# Tuning a minibinder against a bacterial tRNA-modifying enzyme

A methionine sits at the centre of this site on bacterial tRNA-uridine aminocarboxypropyltransferase, offering a greasy side chain amid prolines and charged residues. The binder facing it was a 64-residue minibinder with two helices and an N-terminal loop. All structures and binding outcomes here came from a structure prediction model, and none was measured experimentally.

Target sequence: MIYPKTIVLRHKKENLKKCSLRGLENRSDFQFLTYPKDIVPKLSQYIVLSFEGKPLSCEDEDKGLFIIDGTWKYAEVMARMTPAIKDMETRSLPAHFKTAYPRRQEDCPFEERGLASIEAIYIAYHILKRPLDSLLDSYFWKENFLKINDLP

Starting binder: NADDDPDFTPEERAQLRRLFRAYEAVAARAQREGVTPELRDEGRRIQEELTELYLEFKRLRAQQ

Structure prediction before any mutation:
């Protein structure tokens, strides 16, 4: 299936280590943008992963994924100040998926759900039947994450 | 987006909306003609101004 690149928007003040996403910028199906220095274009056929919205499903198989990666305070600013996001439909992830990430609330925009950004991406790729290989290579908690969610 | 926040005044929302439209124009131009350092700087300046106004308007709403 052909689908647009996964776009990850991340704040320029990222001297927080985001080790779990390391290496994904080298994948041909990912594009990383830095807020605010990189222009976010108007995007067609994209959905934004969010806490809200109807659950992601196979209906979305041809959609690009837009991911806001940052602490909860920066994520809110990026979402509210980026016009392209206004026109995107939102999707949530099914509530039964559980995080293996330690409960540190300052660094995770999906705090109520507990999912780290890398976990959300993996679950989305799983639901959309996209290639899962190497997505978790830098994710320290990957073995427990896969086990507790019965994921391949 | 912030330009639809009902807590802001109509004038505040209009100011944010003008900047959102300006940003969209920069993005559309970059998409047609390619990203240049000048367009990148303009887009960055607009988003920084949006953030400054948004936070200022939020502070005004927080005052009782």
């Amino acid at each position: 299936m052909i689908y647009p690149k996964t776009i990850v928007l991340r704040h320029k003040k990222e001297n927080l280590k985001k080790c779990s996403l390391r290496g994904l910028e080298n994948r041909s199906d990912f594009q990383f943008l830095t807020y605010p220095k990189d222009i976010v274009p108007k995007l067609s056929q994209y959905i934004v992963l969010s806490f809200e919205g109807k659950p992601l499903s196979c209906e979305d198989e041809d959609k690009g994924l837009f991911i806001i990666d940052g602490t909860w305070k920066y994520a809110e600013v990026m979402a509210r100040m980026t016009p392209a996001i206004k026109d995107m439909e939102t999707r949530s992830l099914p509530a039964h998926f559980k995080t293996a990430y330690p409960r540190r609330q300052e660094d995770c925009p999906f705090e109520e759900r507990g999912l780290a950004s890398i976990e959300a991406i993996y679950i989305a790729y799983h639901i959309l039947k996209r290639p899962l290989d190497s997505l978790l290579d830098s994710y320290f908690w990957k073995e427990n994450f896969l086990k507790i969610n019965d994921l391949p | 987006n912030a330009d639809d926040d009902p807590d802001f005044t109509p004038e505040e929302r209009a100011q944010l909306r003008r900047l959102f439209r300006a940003y969209e124009a920069v993005a559309a131009r970059a998409q047609r003609e390619g990203v240049t350092p000048e367009l990148r700087d303009e887009g960055r300046r607009i988003q920084e101004e949006l953030t400054e106004l948004y936070l200022e308007f939020k502070r005004l709403r927080a005052q009782q």

That methionine, target Met81, initially met binder Phe20, Gln47 and Tyr54. A script chose substitutions in the binder, and each trial was built on and compared with the incumbent, the best design up to that point.

## Trial 1: p.Tyr23Pro

Binder Tyr23, in helix 1, hydrogen-bonded to the backbone of target Val40 and rested against Pro83. With proline there, predicted affinity was far lower, and the binder could not be placed reliably. Proline removes both ring and hydroxyl and tends to disrupt helices, so several effects may have combined.

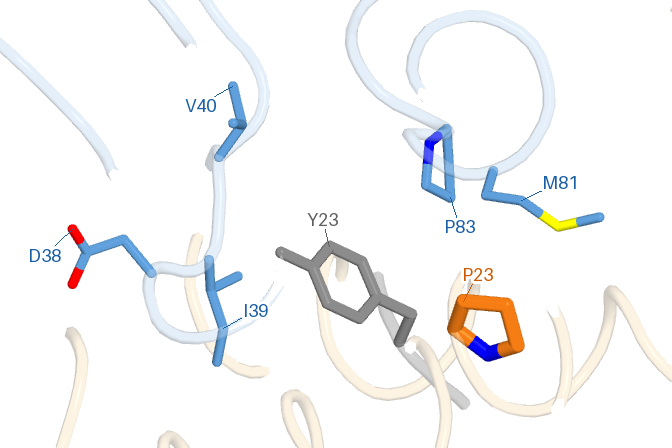
The p.Tyr23Pro site near target Val40 and Pro83, with the old side chain gray, the new one orange and target residues blue. Only one of the repeated predictions is pictured each time, with dashes for its possible hydrogen bonds; only those that persist from model to model count as bonds in the text.

## Trial 2: p.Asn1Trp

At the binder's N-terminus, Asn1 only grazed target Arg80 and Lys86. Predicted affinity was essentially unchanged, so the starting design stayed. Tryptophan lay against target Ala79, Arg80, Ile85 and Lys86, but the cost of ordering a loose chain end may have offset that packing.

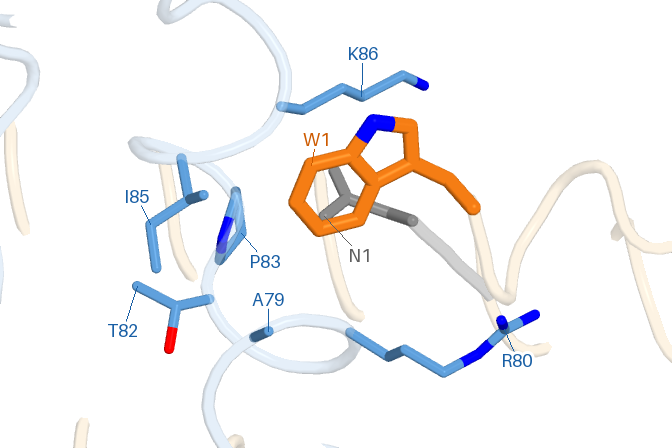
The p.Asn1Trp substitution beside target Ala79, Arg80, Ile85 and Lys86.

## Trial 3: p.Ala27Gly

Ala27, in binder helix 1, lightly brushed target Ile39, Val40 and Pro41. The variant was predicted to bind about equally well and was not kept. Glycine still skimmed Ile39 and Pro41, while binder Lys58 gained a salt bridge to target Glu76. The methyl group apparently contributed little.

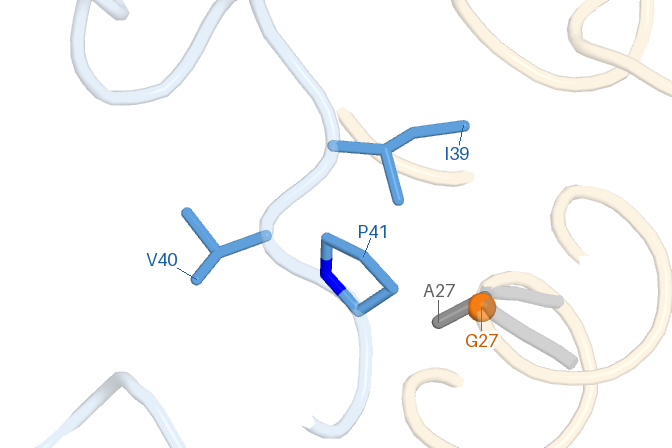
Target Ile39, Val40 and Pro41 around p.Ala27Gly.

## Trial 4: p.Arg40Lys

Binder Arg40, in helix 2, formed a salt bridge with target Asp38. Lysine gave higher predicted affinity, and this design became the incumbent. It kept the bridge and also packed along target Lys37, Asp38 and Ile39, although binder Arg44 lost its contact with Lys37. The slimmer cation probably fitted this loop more closely.

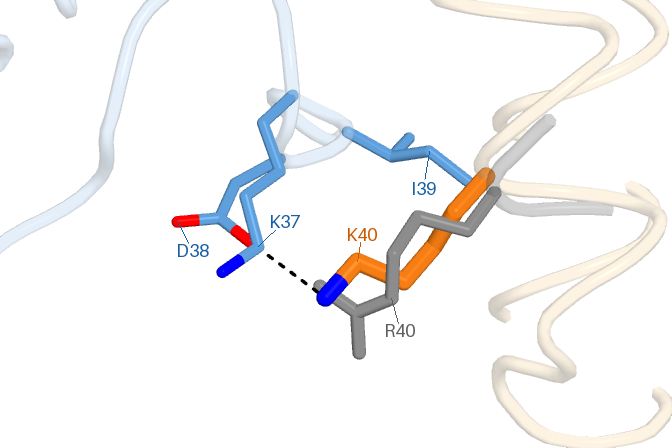
The p.Arg40Lys substitution facing target Lys37, Asp38 and Ile39.

## Trial 5: p.Lys40Arg + p.Asp41Glu

Binder Lys40 held the target loop around Asp38, while its neighbour Asp41 had no lasting target contact. The pair was predicted to bind worse and was dropped. Arginine retained the salt bridge without lysine's packing, and Glu41 found no partner. Given trial 4, the reversion was the likelier cause.

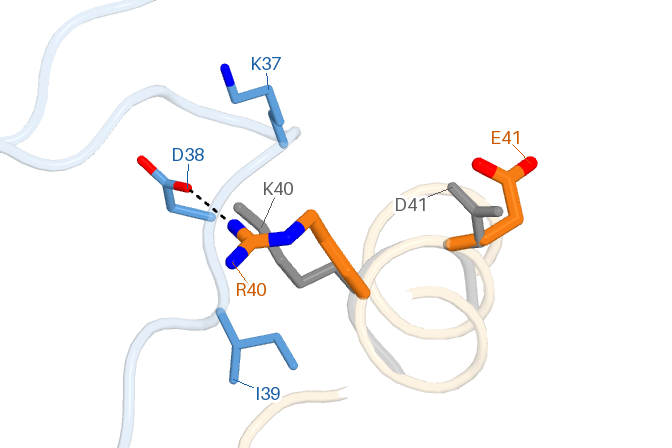
A view of p.Lys40Arg + p.Asp41Glu with target Lys37, Asp38 and Ile39.

## Trial 6: p.Tyr54Gln

From binder helix 2, Tyr54 hydrogen-bonded to target Glu76 and Arg80 and lay against Arg80 and Met81. Predicted affinity was much lower, and no dependable complex emerged. Glutamine can form hydrogen bonds too, which suggests that the ring's reach and broad surface mattered.

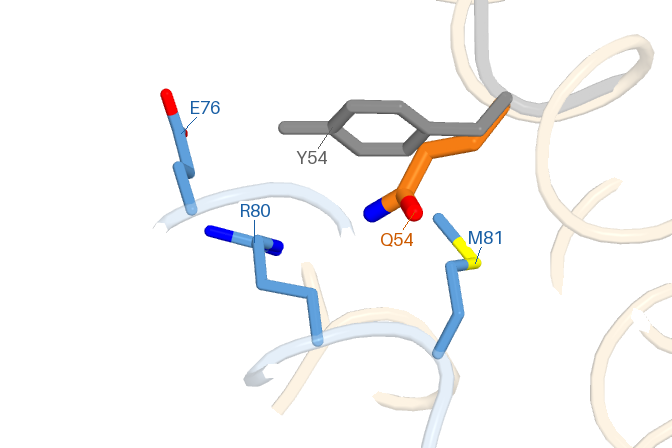
The p.Tyr54Gln variant laid onto the earlier design's pose, near target Glu76, Arg80 and Met81.

## Trial 7: p.Phe57Tyr

Phe57, late in binder helix 2, made no consistent contact with the target. The added hydroxyl left predicted affinity about level, and the incumbent stood. Tyrosine also stayed off the target, which probably explains the indifference. A new salt bridge from binder Asp3 to target Lys86 brought no evident benefit.

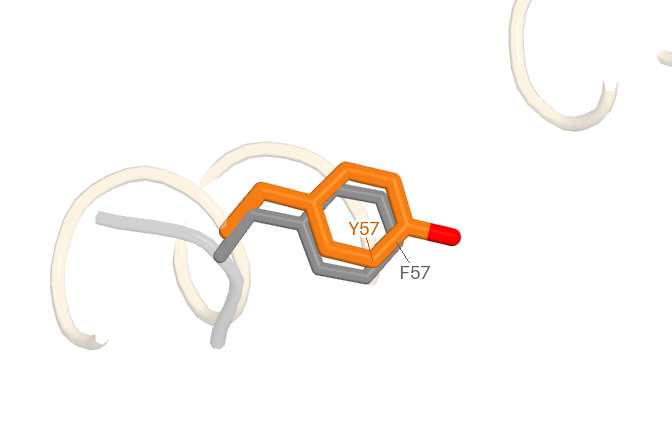
The p.Phe57Tyr substitution, with no target residue near enough to draw.

## Trial 8: p.Gln31Leu + p.Arg44Leu

Binder Gln31 in helix 1 just reached target Lys42, and binder Arg44 in helix 2 leaned on target Pro36. This variant was predicted to bind far worse. Leu44 still met Pro36, but Leu31 had no stable partner. Binder Lys40 lost target Ile39, and binder Glu48 lost its salt bridge to target Lys12. Leucines may suit these charged surroundings poorly, though neither was tested alone.

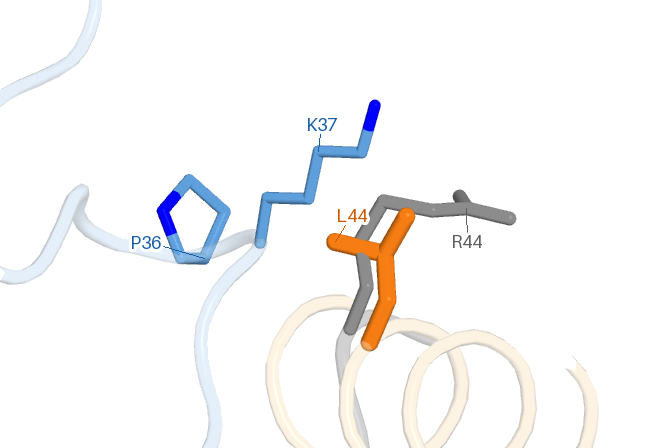
The p.Arg44Leu substitution next to target Pro36 and Lys37.

## Trial 9: p.Phe20Glu + p.Gln47Ser

Binder Phe20, in helix 1, covered target Met81 and Pro83. From helix 2, Gln47 touched target Tyr35 and Pro36 and hydrogen-bonded to the Met81 backbone. Together the substitutions gave far lower predicted affinity, leaving the binder's position uncertain. Either a charge on the hydrophobic patch or serine's short reach could have been responsible.

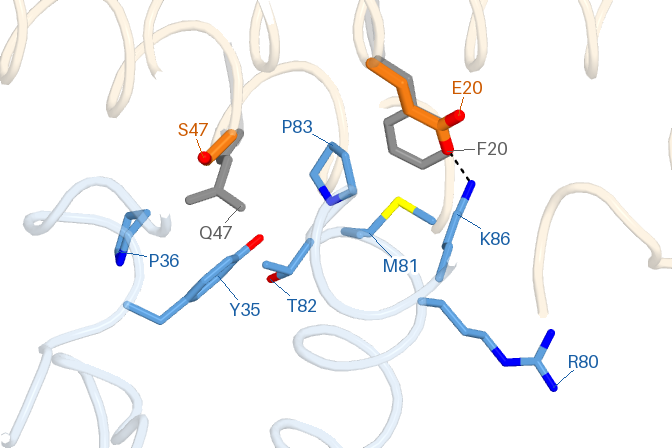
Target Tyr35, Pro36, Met81 and Pro83 around p.Phe20Glu + p.Gln47Ser.

## Trial 10: p.Ala27Leu

Binder Ala27 sat just within reach of target Ile39, Val40 and Pro41. The leucine variant was predicted to bind much worse. Leucine itself made only glancing contact, while binder Tyr23 lost its bond to target Val40 and binder Phe20 left target Pro83. Since glycine was tolerated, the extra bulk probably pushed helix 1 away, despite some new packing along helix 2.

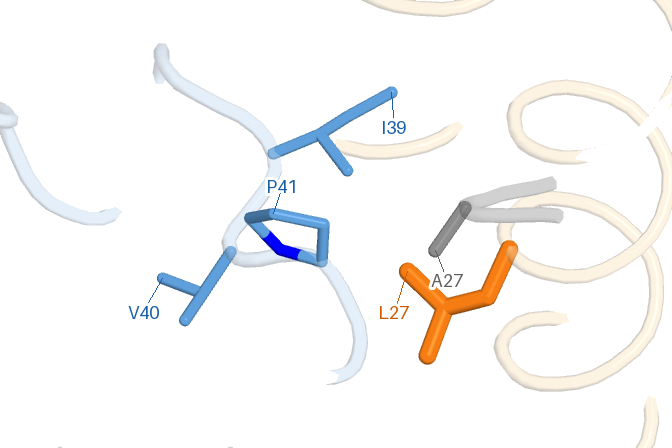
The p.Ala27Leu substitution opposite target Ile39, Val40 and Pro41.

## Trial 11: p.Tyr23Lys + p.Leu39Phe

Binder Tyr23 spanned target Val40 and Pro83, while binder Leu39, in helix 2, scarcely met target Ile39. Predicted affinity came out far lower, with no trustworthy binding geometry. Losing the tyrosine is a plausible cause, but the larger residue at position 39 could have contributed.

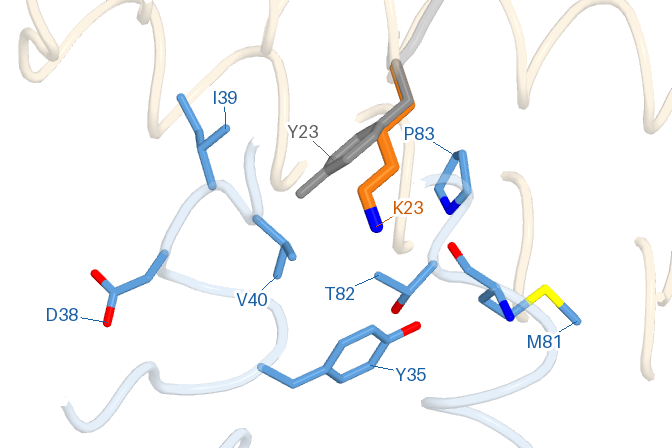
The p.Tyr23Lys substitution near target Val40 and Pro83, with the variant laid onto the earlier design's pose.

## Trial 12: p.Leu39Ile

Here binder Leu39, with its marginal contact to target Ile39, was changed alone. The result was predicted to bind worse. The new isoleucine did pack against target Ile39, and binder Gln31 reached target Pro41. However, binder Lys40 lost target Ile39, and binder Glu48 lost its bridge to target Lys12. The beta-branched side chain may have gained contact at its neighbour's expense.

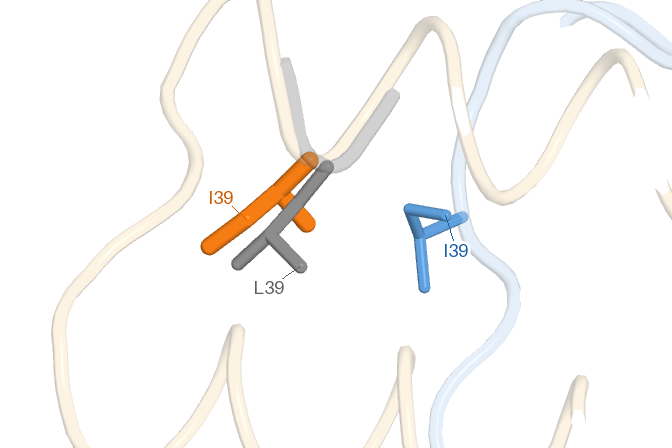
Binder substitution p.Leu39Ile beside the target's own Ile39.

## Trial 13: p.Tyr23Phe

This substitution removed only the hydroxyl of binder Tyr23, the residue bonded to the target Val40 backbone. Predicted affinity was far lower. The ring still sat on target Pro83, but the hydrogen bond was gone, as was binder Lys40's packing on target Ile39. The hydroxyl therefore looked like an anchor, consistent with the proline and lysine variants.

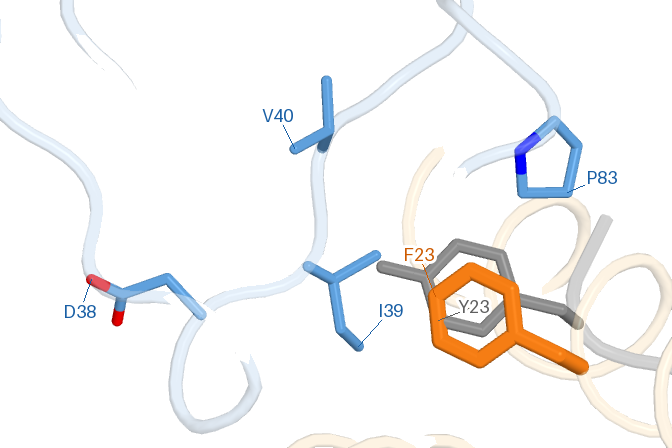
A close-up of p.Tyr23Phe with target Ile39, Val40 and Pro83.

## Trial 14: p.Glu24Phe + p.Arg44Ala

Binder Glu24, in helix 1, rested on target Pro83, and binder Arg44 on target Pro36. The combination was predicted to bind far worse and yielded no convincing placement, so contacts cannot explain it. Both trials that replaced Arg44 fared badly, but each carried a second substitution.

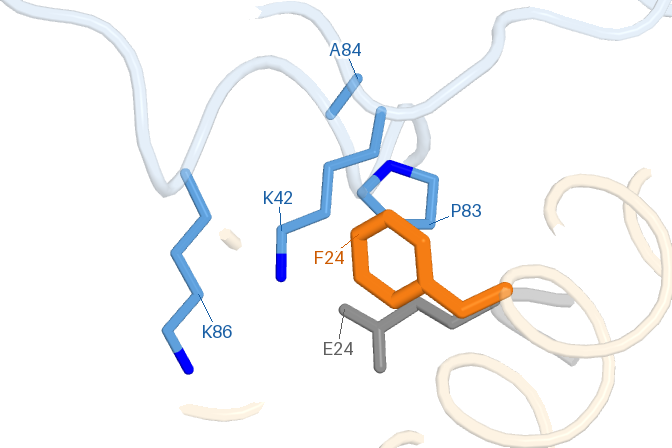
The p.Glu24Phe substitution among target Lys42, Pro83, Ala84 and Lys86.

## Trial 15: p.Asp3Pro

In the incumbent, which still carried only p.Arg40Lys, Asp3 of the N-terminal loop had no regular target partner. Predicted affinity was higher with proline, and it was carried forward. Pro3 settled on target Met81, and binder Phe20 gained contact with target Lys86. Proline may have stiffened the loop while supplying a small nonpolar surface.

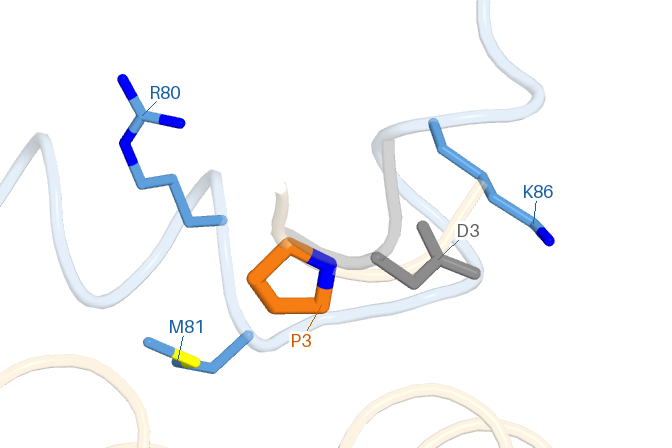
Target Arg80, Met81 and Lys86 alongside p.Asp3Pro.

## Trial 16: p.Phe20Tyr + p.Tyr23Phe

Binder Phe20 now touched target Met81, Thr82, Pro83 and Lys86, and binder Tyr23 retained its backbone bond. Exchanging the two aromatics gave much lower predicted affinity. Tyr20 kept those contacts except Thr82, while Phe23 again lacked the bond to target Val40. Trial 13 suggests that p.Tyr23Phe was enough to explain this, leaving the effect of Tyr20 unknown.

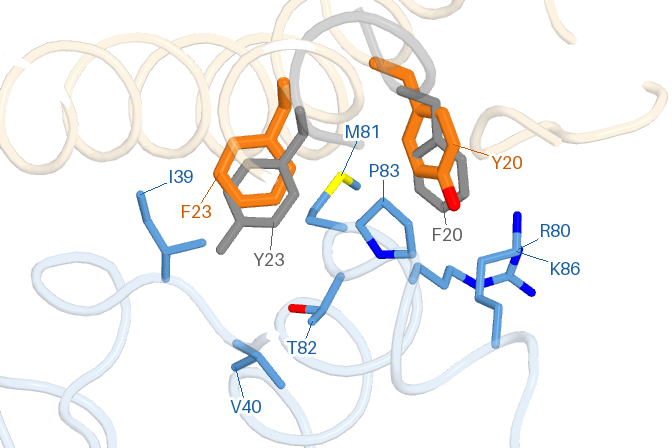
The p.Phe20Tyr + p.Tyr23Phe pair with target Val40, Met81, Pro83 and Lys86.

## Trial 17: p.Ala2Gly

Ala2, in the binder's loop, had no persistent target contact. The glycine variant was predicted to bind better and took over as incumbent. Gly2 only skimmed target Arg80, Met81 and Lys86, but binder Pro3, Ala30 and Thr51 gained packing on target Lys86, Ile39 and Tyr74, respectively. Binder Gln47 lost its bond to target Met81, and binder Tyr54 its packing on target Arg80. Glycine's flexibility may have let the loop resettle, though these mixed changes give no clear explanation.

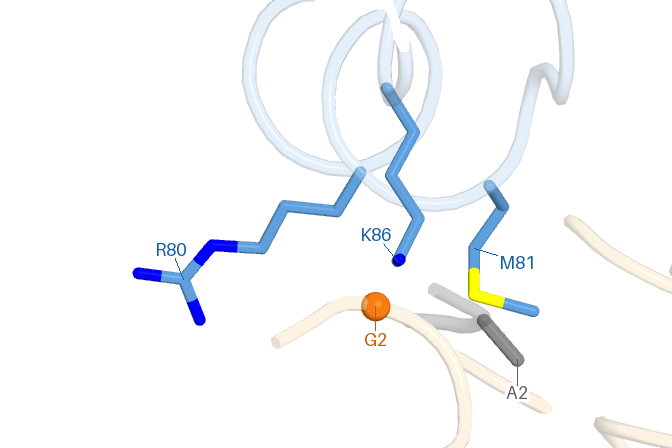
The p.Ala2Gly site near target Arg80, Met81 and Lys86, with the old binder laid onto the new pose.

## Trial 18: p.Thr51Asp + p.Leu55Trp

In binder helix 2, Thr51 hydrogen-bonded to target Tyr35 and touched Tyr74, while binder Leu55 lay on target Lys73 and Tyr74. The pair had higher predicted affinity and was kept. Asp51 preserved the hydrogen bond and packed against target Tyr35 and Val77, and binder Trp55 spread over target Lys73, Glu76 and Val77. Binder Gln47 also bonded to Tyr35, although binder Pro3 left target Met81. Broader coverage by the indole or a richer polar network could have helped, but the substitutions were not separated.

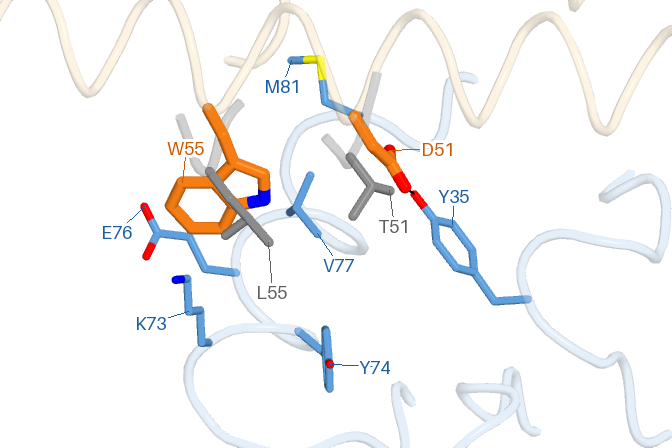
The p.Thr51Asp + p.Leu55Trp pair facing target Tyr35, Lys73, Glu76 and Val77.

## What this target wants

The best design combined p.Ala2Gly + p.Asp3Pro + p.Arg40Lys + p.Thr51Asp + p.Leu55Trp. It was predicted to bind far better than the start, with a confidently modelled interface.

Final binder: NGPDDPDFTPEERAQLRRLFRAYEAVAARAQREGVTPELKDEGRRIQEELDELYWEFKRLRAQQ

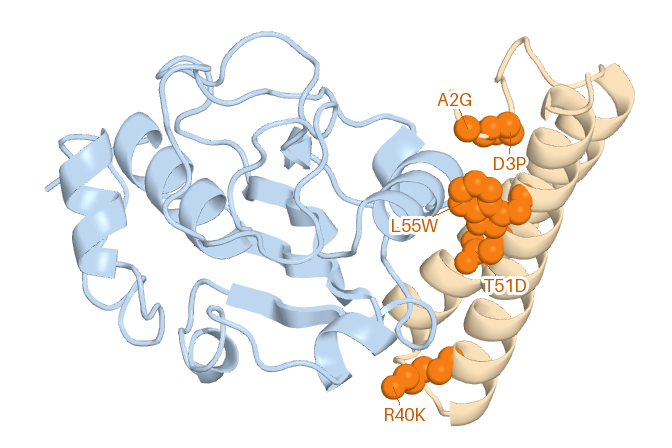
The whole final complex, with the target pale blue, the binder pale orange and side chains that differ from the start as orange spheres.

The predictions favored two tyrosine anchors on the binder: Tyr23, bonding to the target Val40 backbone, and Tyr54, bonding to target Glu76 and covering Val77, Arg80 and Met81. Binder Leu16, Phe20 and Leu50 completed a hydrophobic cluster around that methionine.

Along helix 2, they favored lysine over arginine at position 40, opposite target Asp38, and Asp51 together with Trp55. The best design also kept Arg44 against target Pro36, and Gln47 bonding to target Tyr35 and, once more, the Met81 backbone. In the binder's loop, glycine at position 2 and proline at 3 were preferred.

The predictions argued against replacing either anchor, even with phenylalanine at 23, and against bulk at 27 or isoleucine at 39. Replacements at binder positions 20, 24, 44 and 47 fared poorly but were tried only in pairs, so those warnings are weaker. Extra contacts alone did not ensure higher predicted affinity, especially when an existing hydrogen bond or salt bridge was lost in exchange.